Target, a probable phosphoglycerate mutase from Nocardioidaceae: MPGMPVRHLYLARHAEPGDDGRLTERGVQQAELLGRRLSKVPFGSVQHGPLPRATETAQLVARQLGSQVPVVELEAAGDYVPHVPSPDEVDPEHRAGVMAFLADVSSAEAAQGAELAAEAIRLLTGPEQGDGDSHHLVVTHAFTVGWLVRHACGAPPWRWLGLDNGHAALTVLRYSTDRPPTMVVFNDMSHLPDELRLTGHTW

Starting nanobody: QLQLVESGGGLVQAGGSLRLSCTASGSARAMGWFRQGPGKEREFVAVINVDTGETYYVDSVKGRFTISRDNAKNTLYLQMNSLKSEDTAVYYCAAKVGPGEEREYYWGKGTRVTVSS

Modelled complex:
């Protein structure tokens, strides 16, 4: 439909980190290949989480874009637990495992994560306000990608769990006023050769 | 690399008790016990948050098993009371080390518990 403004949200999980939290040699390769894949997209912005692994990935991707696209840190694109469900939210057959997986999350961490998760939705999703299409890249973390995909698909809040995605994998969501959010692709690693795929399991 | 060493398994009659121990070589955010019975998948048993002491148990062991930790010895315990034949399994100690998405479990080699009738 001509004339409908579309927000194109590109979500990339950061590339492979080493023990020091900086990108490995493999991670640098992943980020450079991701950047080459994205080099023709007319991004209006590149945002990234504050941790070194996301920052370094964003910097490497931005080098490939060949433009003066703003590169901006966003705390809401960071690495946090977006939602700790109550046991009653979780299907009974998965309840014990889910609660065990999240057992390390303190009440303070859960509250902070919930605030950041809500902020991510407010800032990054929803139809574009302007007249034309927009393209935004967010270099972020597996939990945040899962949270935003869960939100776009209307799944129960606890189902951000189970939306695993690999280092430097790409997810693309589209927002417009005339239809529900659309997941164009999830966890796409086609820019990576086989030896660089399927790293970084979270679940 | 976190190392986890279990001990305390053995043969016990139904209704009896055993105490499992797991010594860790370093710090974790949470520690827990899993078990794998004959012909079954590994299942969660109990977990403790290292900082808060909060615990969580699978329903089948509530009231019978108690997870605890000695911070000074960096040792995790599982007190198992009122044992049933269904509790027969290899019990594994597990630990989570880091927050967020890059977390992974470190596992011990396991200790066998056999409950005879």

The site combines a polar pocket, lined by target R13, H14, R53 and H141, with a helix and loop around target A100, F101, A103 and D104. Numbering is sequential along each chain and follows no antibody scheme, and all mutations are in the binder. Structures and outcomes alike are computed, with no experiment behind them.

Binder K96 forms a salt bridge with target D104 and hydrogen-bonds to the backbone of A100 and F101. What does K96->R do?

Prediction: The variant ranks far lower and finds no reliable pose. The charge is unchanged, so arginine's shape may be the difficulty in this setting.

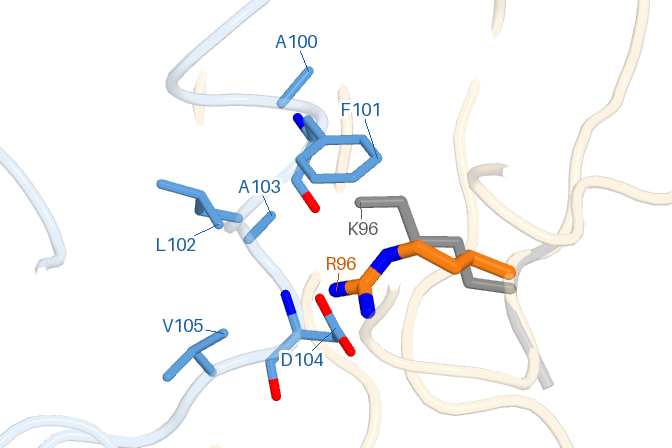
K96->R laid onto the earlier pose, with the old side chain gray, the new one orange and target residues, including A100, F101 and D104, blue. Only one of the repeated predictions is pictured each time, with dashes for its possible hydrogen bonds; the discussion ignores those that don't recur across predictions.

What if K96->L puts a hydrocarbon in place of those same polar contacts?

Prediction: The modelled interaction gets stronger, and this becomes the working design. L96 rests against target D104, while binder Y105 picks up a hydrogen bond to the target A100 backbone, perhaps making up for lysine's lost bonds.

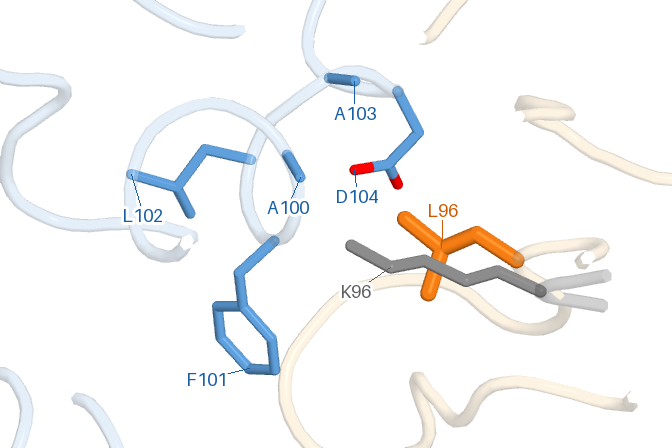
K96->L beside target A100, F101 and D104.

Binder L96 touches target D104, and binder G100 only grazes target D79 and F143. How does L96->R + G100->L fare?

Prediction: The pair ranks higher and is carried forward. In a shifted pose, R96 forms a salt bridge with target D104, and L100 lies against target F101 and F143. Since arginine alone did poorly, leucine's fit against these aromatic rings probably makes the difference.

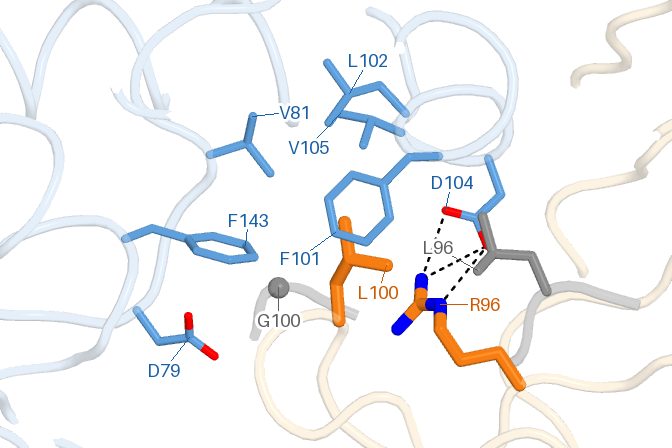
L96->R + G100->L with target F101, D104 and F143.

Binder A28 has no lasting contact, and binder P99 leans on target R53. What follows from A28->S + P99->V?

Prediction: The result is far inferior by the score. The pose moves, S28 stays unengaged, and V99 only brushes target R53 and D79. Losing proline's rigidity may matter, but the two mutations are not separated.

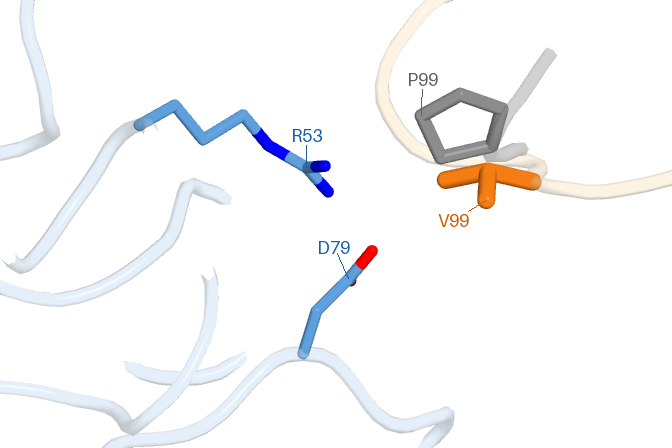
P99->V near target R53 and D79.

Binder E101 pairs with target R13 and R53 and hydrogen-bonds to H14 and H141, while binder E102 engages target R13 and H167. What about E101->W + E102->T?

Prediction: It ranks much lower, with no dependable pose. Removing both carboxylates probably leaves the pocket's arginines without partners, and tryptophan may also be too bulky.

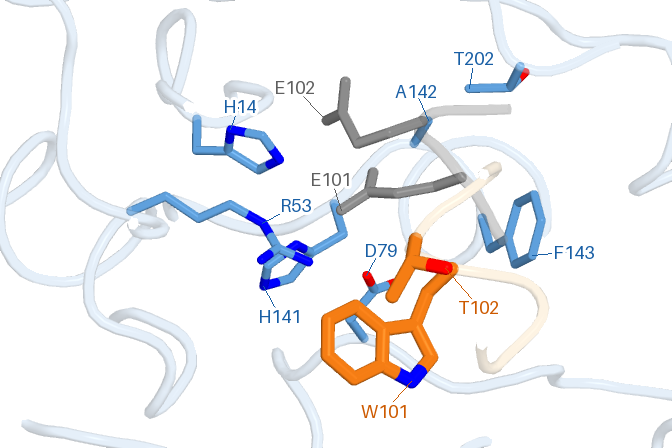
E101->W + E102->T among target H14, R53 and H141.

Binder N49 hydrogen-bonds to target E109 and the D104 backbone. How does N49->S compare?

Prediction: The modelled interaction gets much weaker. S49 loses both bonds and scarcely reaches target D104, so serine seems too short.

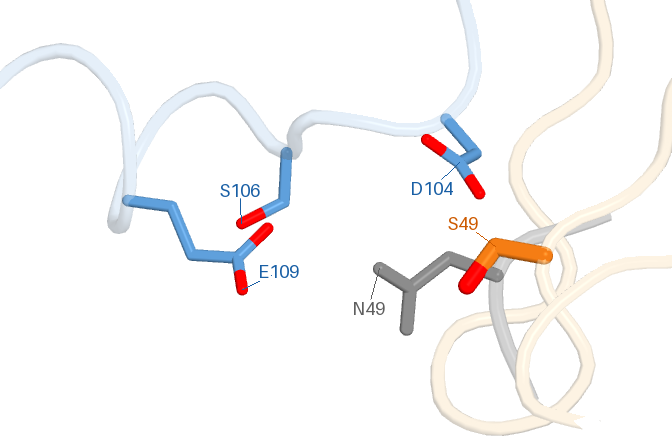
N49->S with target D104, S106 and E109.

Binder G98 makes no consistent contact with the target. Does G98->S matter?

Prediction: It is predicted to impair binding greatly. S98 gains no contact, but the pose shifts and binder E54 loses contacts with target S106 and S107. Glycine may allow a loop shape that serine disfavors.

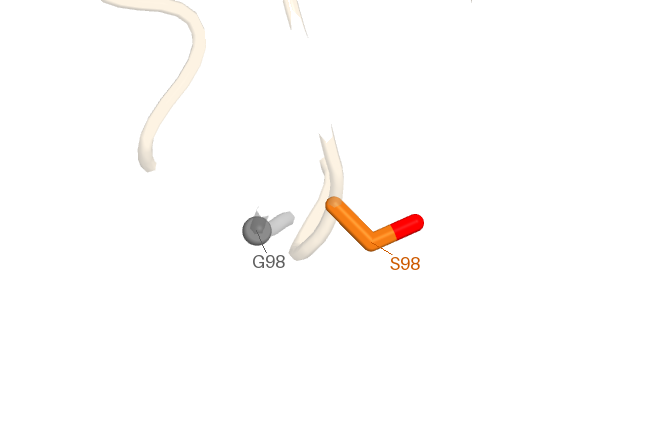
G98->S, with no target residue close enough to draw.

What happens when P99->L replaces the proline lying against target R53?

Prediction: The variant ranks far lower. The pose changes and L99 hardly meets target R53. As with valine, a hydrophobic side chain seems unable to stand in for proline's backbone constraint.

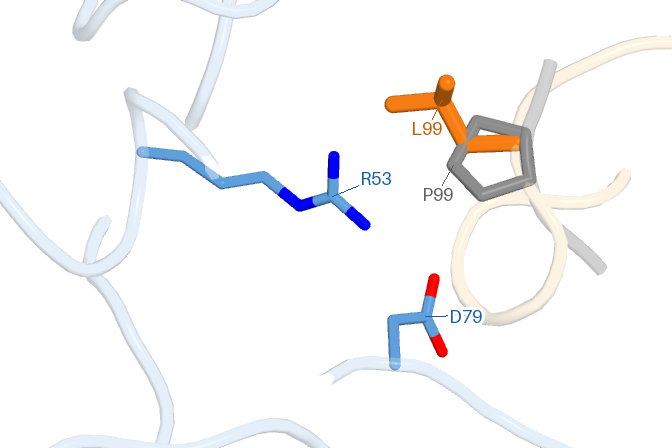
P99->L near target R53 and D79.

How does G98->S + P99->V fare, changing both the contact-free glycine and the proline against target R53?

Prediction: By the score it is far inferior, and no convincing pose emerges. This fits the idea that these residues shape the loop entering the pocket.

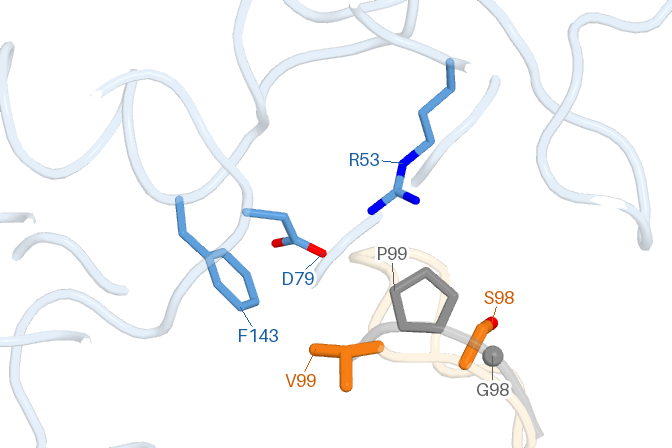
G98->S + P99->V laid onto the earlier pose, near target R53, D79 and F143.

Binder T55 has no regular partner on the target. What does T55->A do?

Prediction: It ranks lower. A55 has no partner either, so the contacts do not explain the drop.

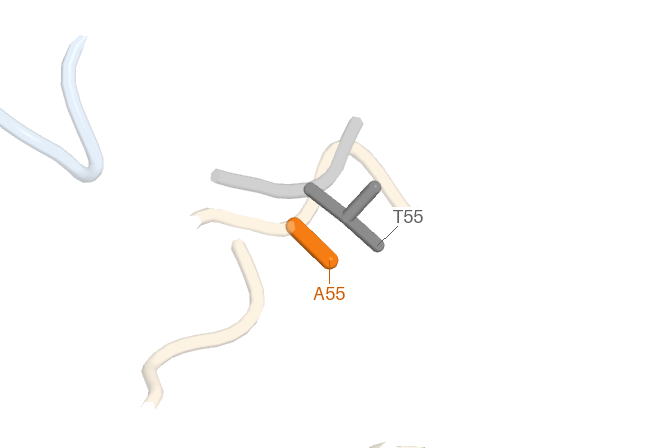
T55->A, with no target residue within drawing range.

Binder E101 bridges target R13 and R53 and bonds to H14 and H141. What comes of shortening it with E101->D?

Prediction: The ranking is about level, and the working design keeps E101. D101 retains those salt bridges and hydrogen bonds, suggesting that the carboxylate matters more than its exact reach.

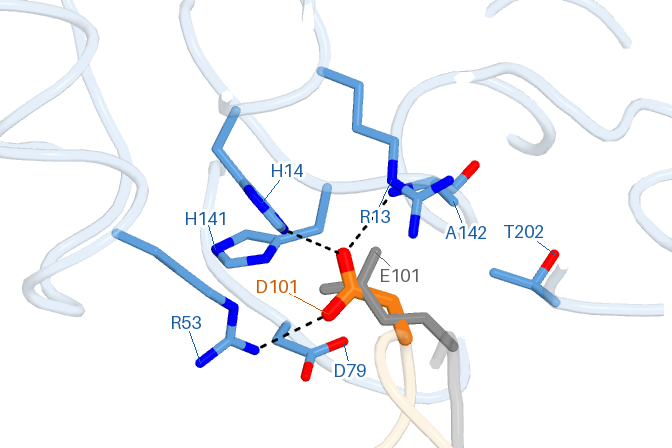
E101->D among target R13, H14, R53 and H141.

Binder E101 occupies the pocket, and binder E104 sits near the like charge of target D19. What about E101->D + E104->P?

Prediction: A large loss of binding is predicted. D101 keeps the main pocket contacts, while P104 has no stable contact. Because E101->D alone is neutral, proline is the likely cause, perhaps distorting the loop enough to outweigh any relief of repulsion.

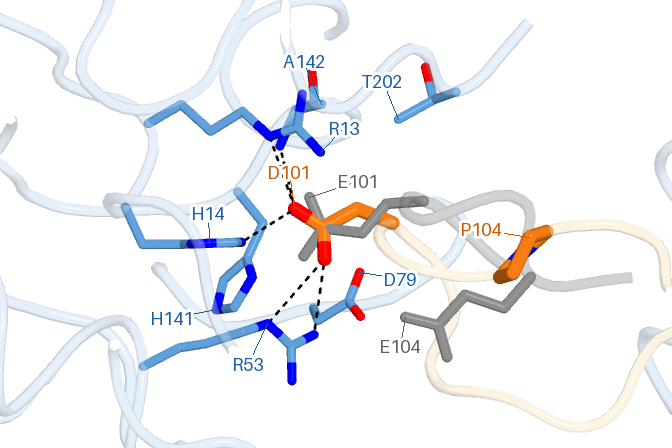
E101->D + E104->P with target R13, R53 and H141.

Binder A30 sits against target D104. What is the effect of A30->L?

Prediction: The modelled interaction gets weaker. L30 touches target A103 and D104, but the pose shifts, binder V47 loses both of those contacts, and binder N49 loses its bond to the target backbone. The extra bulk seems to displace its neighbors.

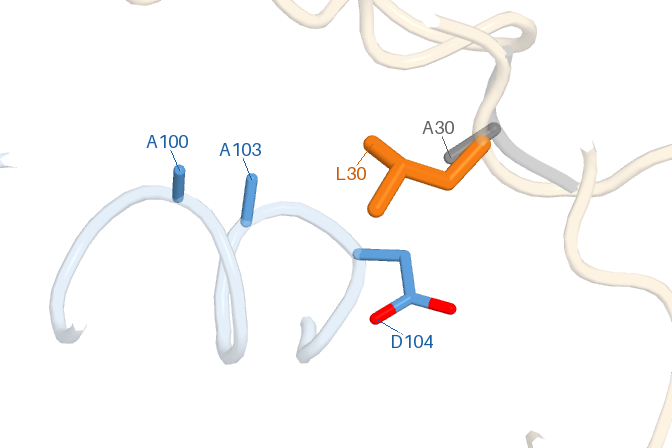
A30->L near target A100, A103 and D104, with the old binder laid onto the new pose.

Binder E54 touches target S106 and hydrogen-bonds to the backbone and side chain of S107. Where does E54->T rank?

Prediction: It ranks far lower. T54 contacts target D104 instead and is probably too short to reach the serines.

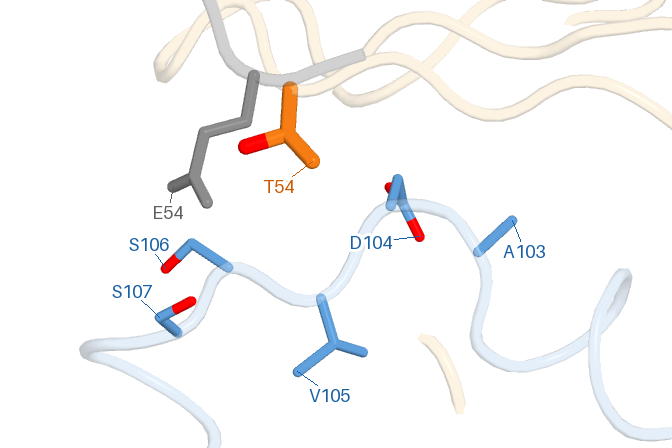
E54->T with target D104, S106 and S107.

What if N49->H places a ring where asparagine bonds to target E109 and the D104 backbone?

Prediction: This is inferior by the score. H49 keeps a bond to target E109 and touches S106, but gives up the backbone bond. Binder L100 also leaves target F101 and F143, and either loss could contribute.

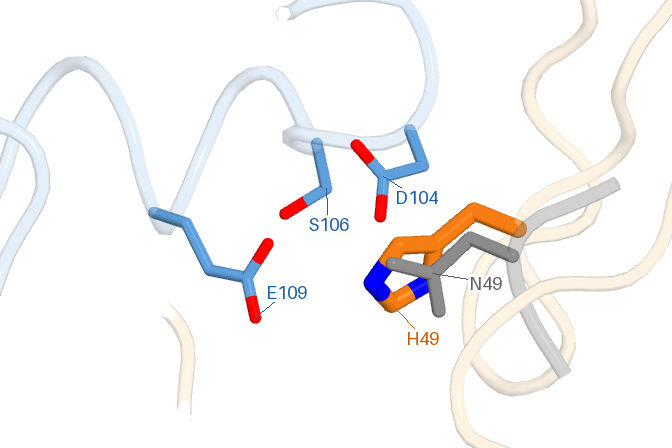
N49->H beside target D104, S106 and E109.

Binder E54 lies along target S106 and S107. What does E54->Q, similar in length but uncharged, do?

Prediction: It is predicted to impair binding sharply. Q54 retains the contact with target S106 and the S107 backbone bond, but not the bond to that serine's side chain. A carboxylate is probably the better acceptor for this hydroxyl.

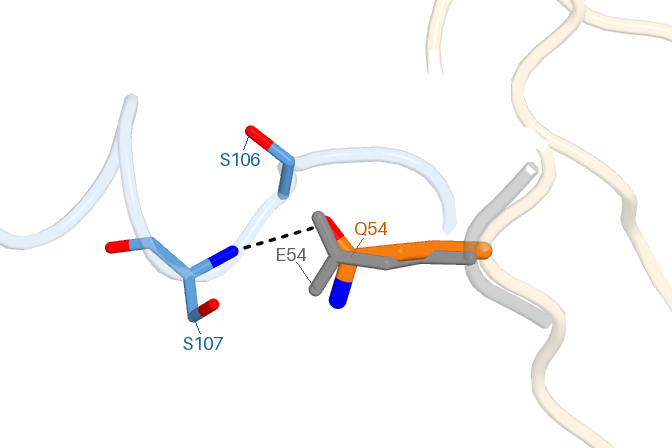
E54->Q beside target S106 and S107.

Binder Y56 rests on target A103. How does Y56->V fare?

Prediction: The variant ranks much lower and has no trustworthy pose. Valine may be too small to cover the helix surface as the aromatic ring does.

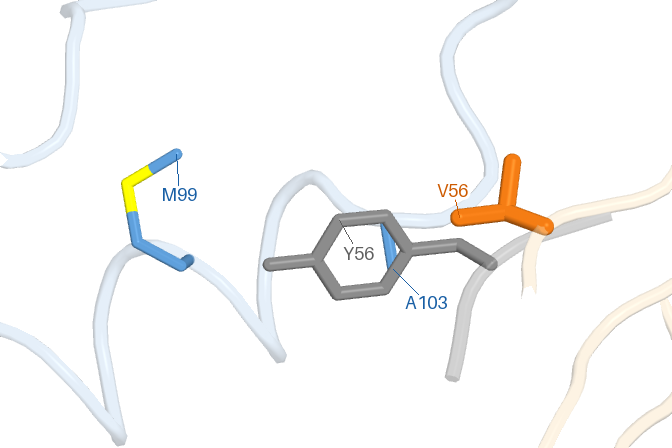
Y56->V near target M99 and A103.

The best design overall carries K96->R + G100->L relative to the starting nanobody and ranks far above it.

Final sequence: QLQLVESGGGLVQAGGSLRLSCTASGSARAMGWFRQGPGKEREFVAVINVDTGETYYVDSVKGRFTISRDNAKNTLYLQMNSLKSEDTAVYYCAARVGPLEEREYYWGKGTRVTVSS

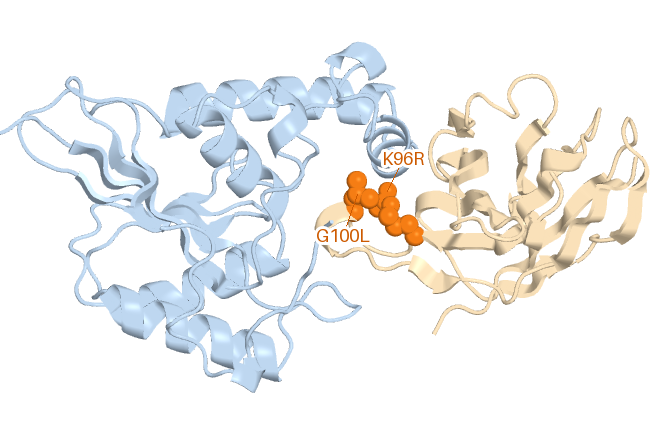
The final complex, with the target pale blue, the binder pale orange and the changed side chains, R96 and L100, as orange spheres.

The predictions favor a binder that brings acidic side chains to the pocket: glutamate or aspartate at 101 for target R13, R53, H14 and H141, with binder E102 alongside. They also favor leucine at binder 100 against target F101 and F143, combined with arginine at 96 opposite target D104. Along the target's helix and loop, they prefer binder N49 for bonds to target D104 and E109, a long acidic side chain at 54 for target S107, tyrosine at 56 over target A103, and a small residue at 30.

Changes to avoid in the binder include removing both pocket acids, replacing G98 or P99, putting proline at 104, and using R96 while 100 is still glycine. Even binder positions with no lasting contact, such as T55 and G98, fare better unchanged in these predictions.